# A minibinder at the surface of a NUDIX hydrolase

The target is a NUDIX hydrolase from Candidatus Saccharibacteria.

Target sequence: MYDRHEVSVKVALYSSDGKRTLLMRHWGDAGFGLPGGHIDAGEMPDAALERELREELGITIDATPADFYVRDPYDTTAKNHKIILGYTATIDGDVELPAQACDGSEEGPVWLTRAEVEATDKLAPGYRDFLLKRWP

Starting binder: SEALDALEADIHAFLGANFLGVLDDFTDREKKSFREQIKEYKRLRTVSERIDAVRAFFRRLFEARGGEESDMELLAKLERALEELRRKYGN

Structure prediction before any mutation:
């Protein structure tokens, strides 16, 4: 018998000039996460990411699967059954983005520089490591 | 109001320190429920009403997810923090 794992897709989105990454704010400015979300029943990972980016940011991108694997970027004890499938992509830093997620939630995009990603305590270590290792 | 703005800032600080994993883990259904609850939350005019709404939202969320021990420990931590905020901003 095997444990069941919840699987989400997340993407490291870098500006085309390589200076910033696009993150989602949680509960206003309480913290940051990567764009993405849960995979729906019957949905393939690439389709889930496309849907989440459309819903959260109103964008379509050509994302590349990465070898990122984290059971939980916030808790490495392995008690929860969450796996993150990571992707990378670049986008034009001047692309028009909503002030809030397109679904009207308190979440919404914010650009962070590499130095801000390194310094903030509002980002899970697993996400920070993923972003920094793959920074163009 | 100044008290409500200060309360909001303190709630954001608590969530950023303790609840980022929860906030990052919403399903699409939970995100939609959250959006609806935020609209109602912003209409609330008192500290106590807002505190009660935050507590109720996370209690319902964790109970719907099955009331796992780690989630209920987070809920207890939230409830202690919200009681402190009720005393700090009071009514």
């Amino acid at each position: 018998m095997y444990d069941r794992h919840e699987v989400s897709v997340k993407v490291a989105l870098y500006s085309s000039d390589g200076k910033r990454t696009l993150l989602m704010r949680h509960w206003g400015d309480a913290g940051f996460g990567l764009p993405g979300g849960h995979i729906d029943a019957g949905e393939m990972p690439d389709a889930a990411l496309e849907r989440e980016l459309r819903e959260e940011l109103g964008i379509t991108i050509d994302a590349t699967p990465a070898d990122f694997y984290v059971r939980d970027p916030y808790d490495t004890t392995a008690k929860n059954h969450k796996i993150i499938l990571g992707y990378t992509a670049t986008i034009d830093g001047d692309v028009e983005l909503p002030a809030q997620a397109c679904d009207g939630s308190e979440e919404g995009p914010v650009w962070l520089t590499r130095a801000e990603v390194e310094a903030t305590d509002k980002l899970a270590p697993g996400y920070r490591d993923f972003l920094l290792k793959r920074w163009p | 109001s100044e008290a409500l703005d200060a309360l909001e800032a303190d709630i954001h600080a608590f969530l950023g320190a303790n609840f980022l994993g929860v906030l990052d883990d919403f399903t699409d259904r939970e995100k939609k429920s959250f959006r609806e609850q935020i609209k109602e939350y912003k209409r609330l005019r008192t500290v106590s009403e807002r505190i009660d709404a935050v507590r109720a939202f996370f209690r319902r969320l964790f109970e719907a997810r099955g009331g796992e021990e780690s989630d209920m420990e987070l809920l207890a931590k939230l409830e202690r923090a919200l009681e402190e905020l009720r005393r700090k901003y009071g009514n």

All structures and binding outcomes here are computer predictions, not measurements.

## Around target W27

The first mutant, with binder swaps L15→H + L20→A + I38→V, scores far below the starting design, which remains the baseline. Binder L15 and I38 originally rest against target W27, and binder L20 against target G31, Y74 and K122. The mutant cannot be placed reliably, but trimming or polarizing these side chains plausibly costs hydrophobic contact.

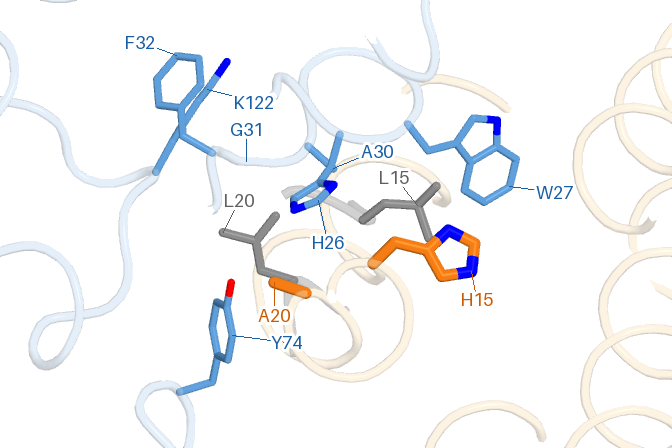
Binder L20→A and L15→H near target W27, Y74 and K122, with old side chains in gray, new ones in orange and target residues in blue. Throughout, dashed lines are the polar contacts of just the one model drawn; the discussion ignores those that don't recur across predictions.

D24→S + F34→Y + I38→K also ranks lower than the baseline. Binder D24 forms a salt bridge with target K10 and hydrogen bonds with target H26 and Y127, while binder F34 and I38 touch target W27. A short, neutral serine cannot supply that salt bridge, though the mutant's actual contacts are uncertain.

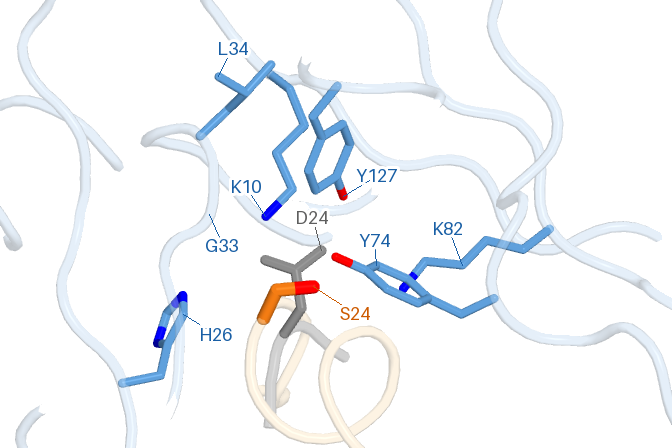
Binder D24→S among target K10, H26 and Y127.

F26→Y + I38→R scores above the baseline and replaces it. Binder F26 only grazes target H38, and the tyrosine finds no lasting partner. Binder R38 keeps the contact with target W27, as suits a long side chain whose flat tip can lie against a ring. The binder also shifts: its D28 gains bonds to target S8 and K10 and escapes the like charges of target D40 and E52. This repositioning may explain the gain, which cannot be assigned to either swap alone.

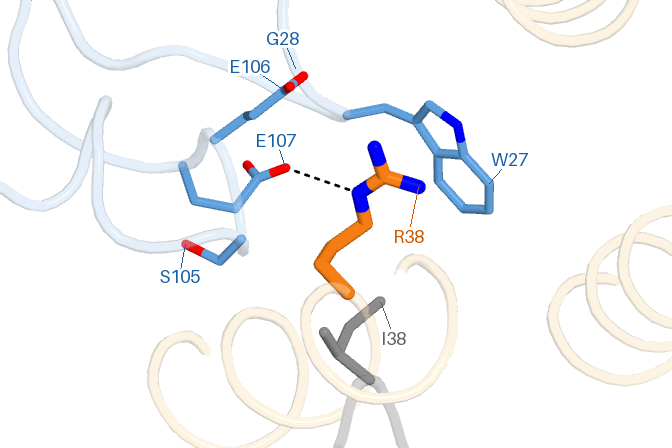
Binder I38→R beside target W27, E106 and E107.

F34→W + R38→K ranks lower than the new baseline. Tryptophan at binder position 34 meets target W27 and E107, just as phenylalanine does. Binder K38, however, leaves target W27 and only brushes target E106 and E107, suggesting that positive charge alone does not replace arginine's packing.

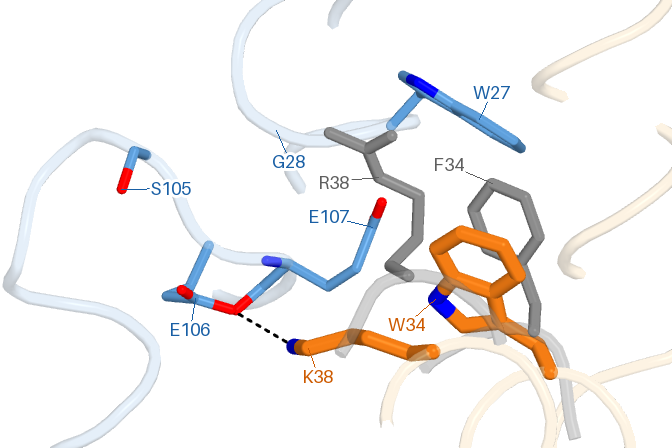
Binder R38→K and F34→W near target W27 and E107.

H12→K + R35→Q + V54→Y scores far below the baseline. Before the swaps, binder H12 hydrogen bonds to target D29, binder R35 skims target D103 and E107, and binder V54 sits against target W27. A bulky tyrosine might crowd that tryptophan, but no dependable structure of the complex emerges to test the idea.

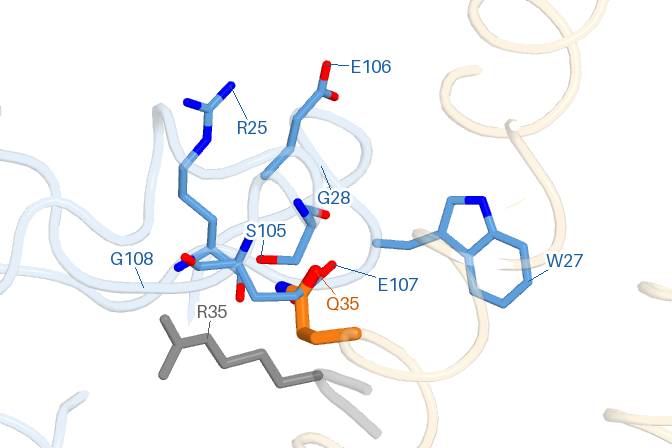
Binder R35→Q, laid onto the baseline's pose, near target S105, E106 and E107.

## The polar site at target K10 and its aromatic neighbors

With D24→Y + R38→I, the design ranks far lower. Binder Y24 spreads over target H26, F32, G33, Y74 and Y127 and hydrogen bonds to the backbone of F32. It gives up the salt bridge to target K10 and the hydrogen bonds to target H26 and Y127. Since binder I38 still reaches target W27, the lost polar network is the likelier cause, although both swaps may contribute.

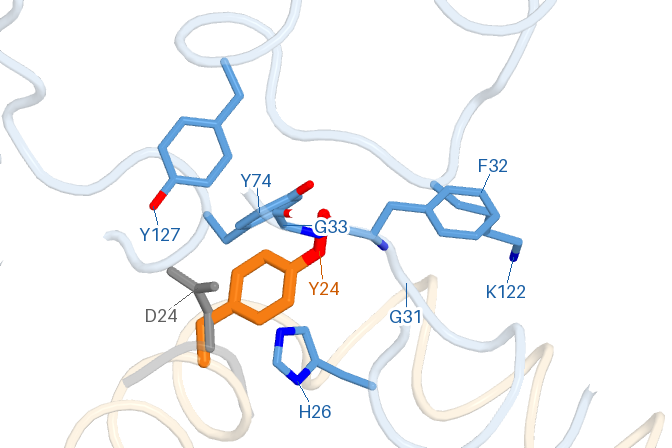
Binder D24→Y among target H26, F32, Y74 and Y127.

I11→S + R38→H likewise scores far below the baseline. Binder I11 lies at the fringe of target W27, and binder R38 presses against it. Shorter side chains may leave the ring less covered, but the mutant's placement is too uncertain to show this.

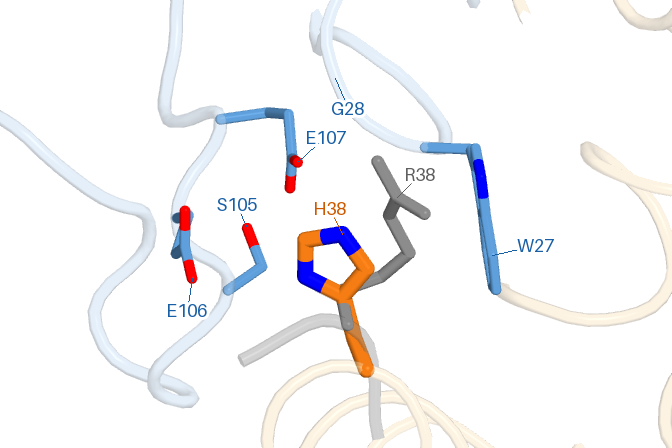
Binder R38→H near target W27 and E107.

L23→F + K39→E ranks lower. Binder F23 retains leucine's contact with target W27 and adds target H26, while position 39 loses a faint contact with target D103. The binder shifts, and its D24 gains a salt bridge to target R71 but loses the hydrogen bond to target H26. Binder D28 also parts from target S8, so the added bulk may come at the expense of polar geometry.

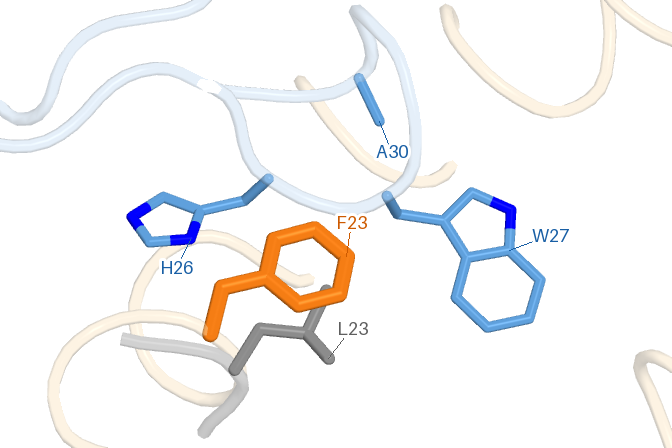
Binder L23→F beside target H26, W27 and A30.

R29→F + R35→L + F58→H scores far below the baseline. Binder R29 pairs with target E6 and leans on target H38, whereas phenylalanine holds neither. Binder L35 gains packing against target E107, and binder H58 stays on target W27. Elsewhere, binder L23 leaves target W27 and binder D24 loses its bond to target H26, so the damage appears to be distributed.

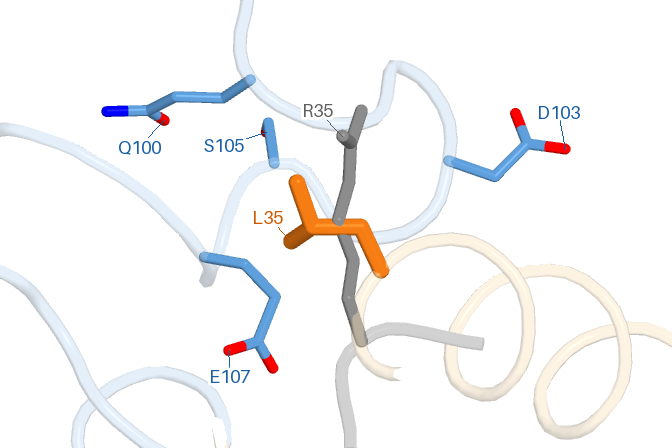
Binder R35→L near target D103, S105 and E107.

L20→P + D24→E + D28→S ranks far lower too. In the baseline, binder L20 touches target Y74 and K122, both binder aspartates pair with target K10, and binder D28 also engages target S8 and K82. The mutant has no trustworthy bound arrangement. Proline could distort the helix, glutamate could overreach, and serine removes a charge.

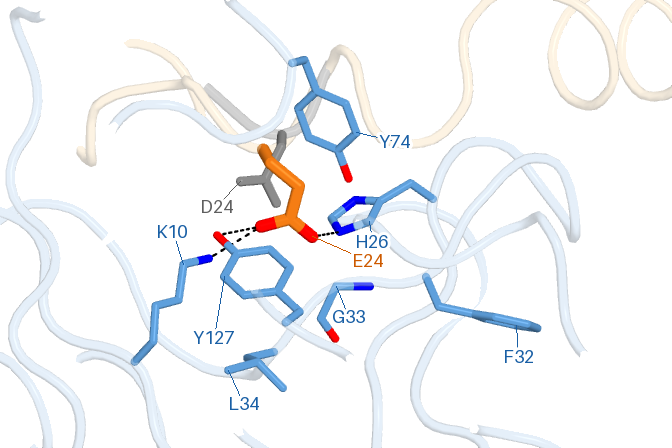
Binder D24→E among target K10, H26 and Y127.

## The flanks at target Y74, K82 and D29

L20→Y + R29→G scores far below the baseline. Binder Y20 keeps target Y74 but trades target K122 for L123 and A124. Binder G29 forfeits the salt bridge to target E6 and most contact with target H38, and binder F58 comes away from target W27. Glycine's flexibility may also weaken the helix.

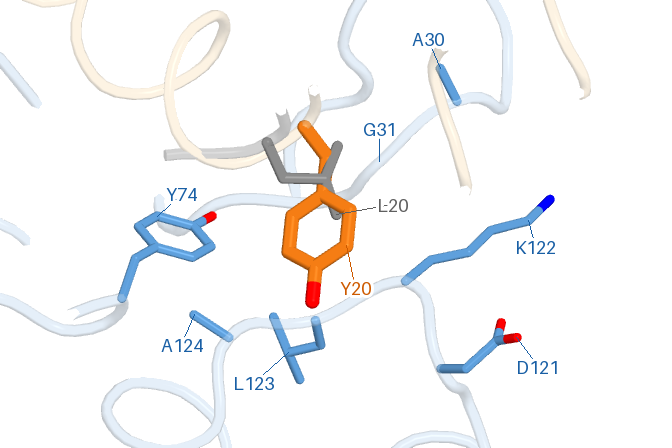
Binder L20→Y near target Y74, K122, L123 and A124.

D25→Q + T27→L + S70→R ranks higher and becomes the baseline. Neutral glutamine at binder position 25 sacrifices a salt bridge with target K82 but removes a negative charge near target E6. Binder L27, like the threonine before it, rests on target H26. New salt bridges join binder R70 to target D75, binder R35 to target E56, and binder R38 to target E106. Better charge matching is a reasonable explanation for the combined gain.

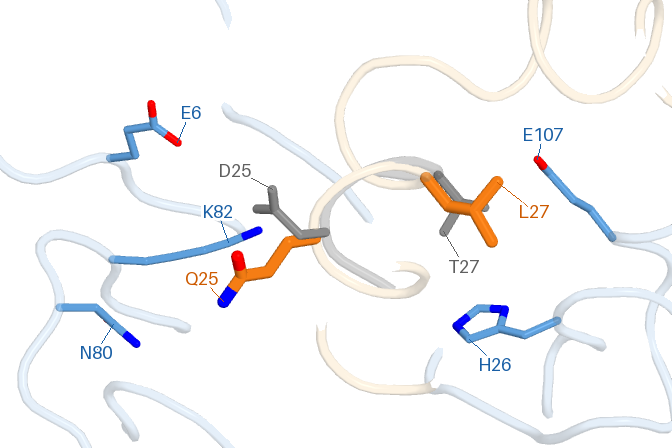
Binder D25→Q and T27→L with target E6, H26 and K82.

H12→K + E63→A scores above that baseline, and both swaps are carried forward. Binder K12 preserves the contact with target A30 and adds a salt bridge to target D29, while binder position 63 has no stable target contact in either form. Binder E8, I11 and Y41 now engage target W27, although binder R35 loses target E56. The new charge pair and fuller enclosure of the ring probably help. The earlier setback involving H12→K may therefore reflect its companion swaps or the different background.

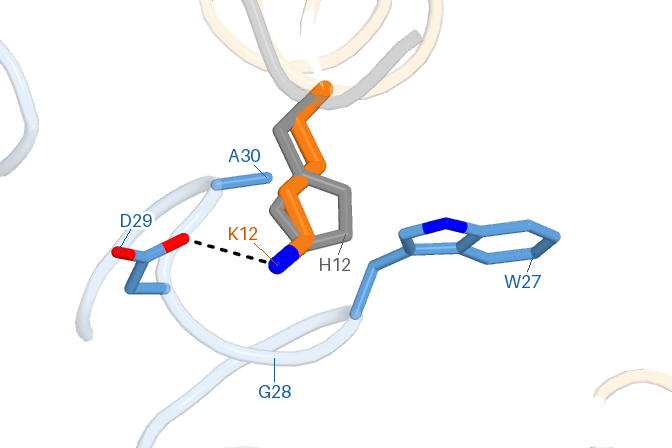
Binder H12→K beside target W27, D29 and A30.

Q25→R + F57→D ranks lower. Binder Q25 lies against target K82, whereas arginine makes only glancing contacts with target E6, N80 and K82. Binder D57 abandons the phenylalanine's contact with target W27, and hydrogen bonds from binder E8 to target W27 and binder D24 to target H26 disappear. Putting a charge into the hydrophobic cluster is a likely liability.

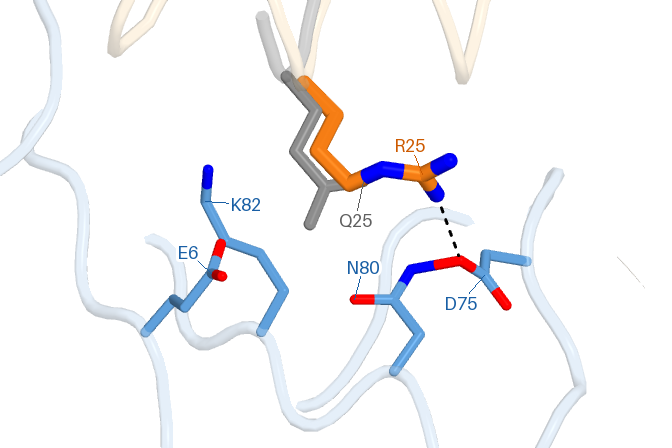
Binder Q25→R near target E6, N80 and K82.

## The edge at target H38

G21→Y + R29→Y scores below the baseline. Binder Y21 makes fuller contact with target Y74 than glycine does. Binder Y29 still lies against target H38, but its hydrogen bond goes to target E6 instead of H38. These contacts look reasonable and do not explain the decline.

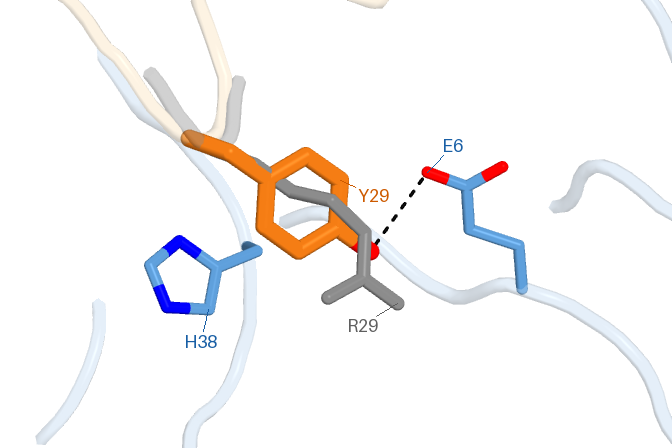
Binder R29→Y beside target E6 and H38.

R29→T + K39→H ranks about level with the baseline, which is retained. Binder T29 stays against target H38 without arginine's hydrogen bond, and neither residue at binder position 39 holds the target. That hydrogen bond thus seems dispensable here.

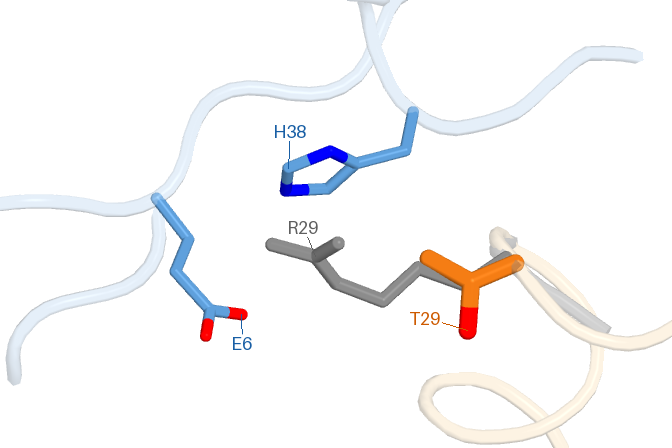
Binder R29→T beside target E6 and H38.

## The interface as a whole

The best design carries H12→K + D25→Q + F26→Y + T27→L + I38→R + E63→A + S70→R. It ranks far higher than the start in predicted binding, and its interface is modelled with confidence.

Final binder: SEALDALEADIKAFLGANFLGVLDQYLDREKKSFREQRKEYKRLRTVSERIDAVRAFFRRLFAARGGEERDMELLAKLERALEELRRKYGN

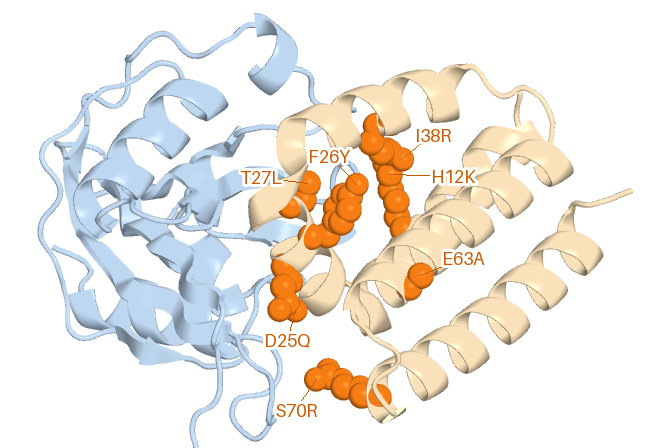
The final complex, with the target in pale blue, the binder in pale orange and side chains that differ from the start as orange spheres.

The predictions favor a binder that encloses target W27. The binder's first helix supplies I11, L15, L23, F34, R38 and Y41, and its second adds V54, F57 and F58. These positions mostly call for hydrophobic or aromatic side chains. Arginine appears to suit position 38 because it can both cover the ring and pair with a target glutamate, E107 in the final complex.

They also favor aspartates at binder positions 24 and 28. Both pair with target K10, with the first also bonding to target H26 and Y127 and the second to target S8 and K82. Around them, the preferred design sets binder K12, K31 and R70 against target D29, E52 and D75, respectively. It keeps binder position 25 neutral, binder L20 on target Y74, and binder position 29 on target H38, where either arginine or threonine appears to serve.

The changes to avoid are those that strip packing from target W27, replace either central binder aspartate, or put proline or glycine into the contacting helix. Added aromatic contact does not reliably make up for lost polar bonds. Because every mutant combines swaps, these preferences for single positions remain inferences.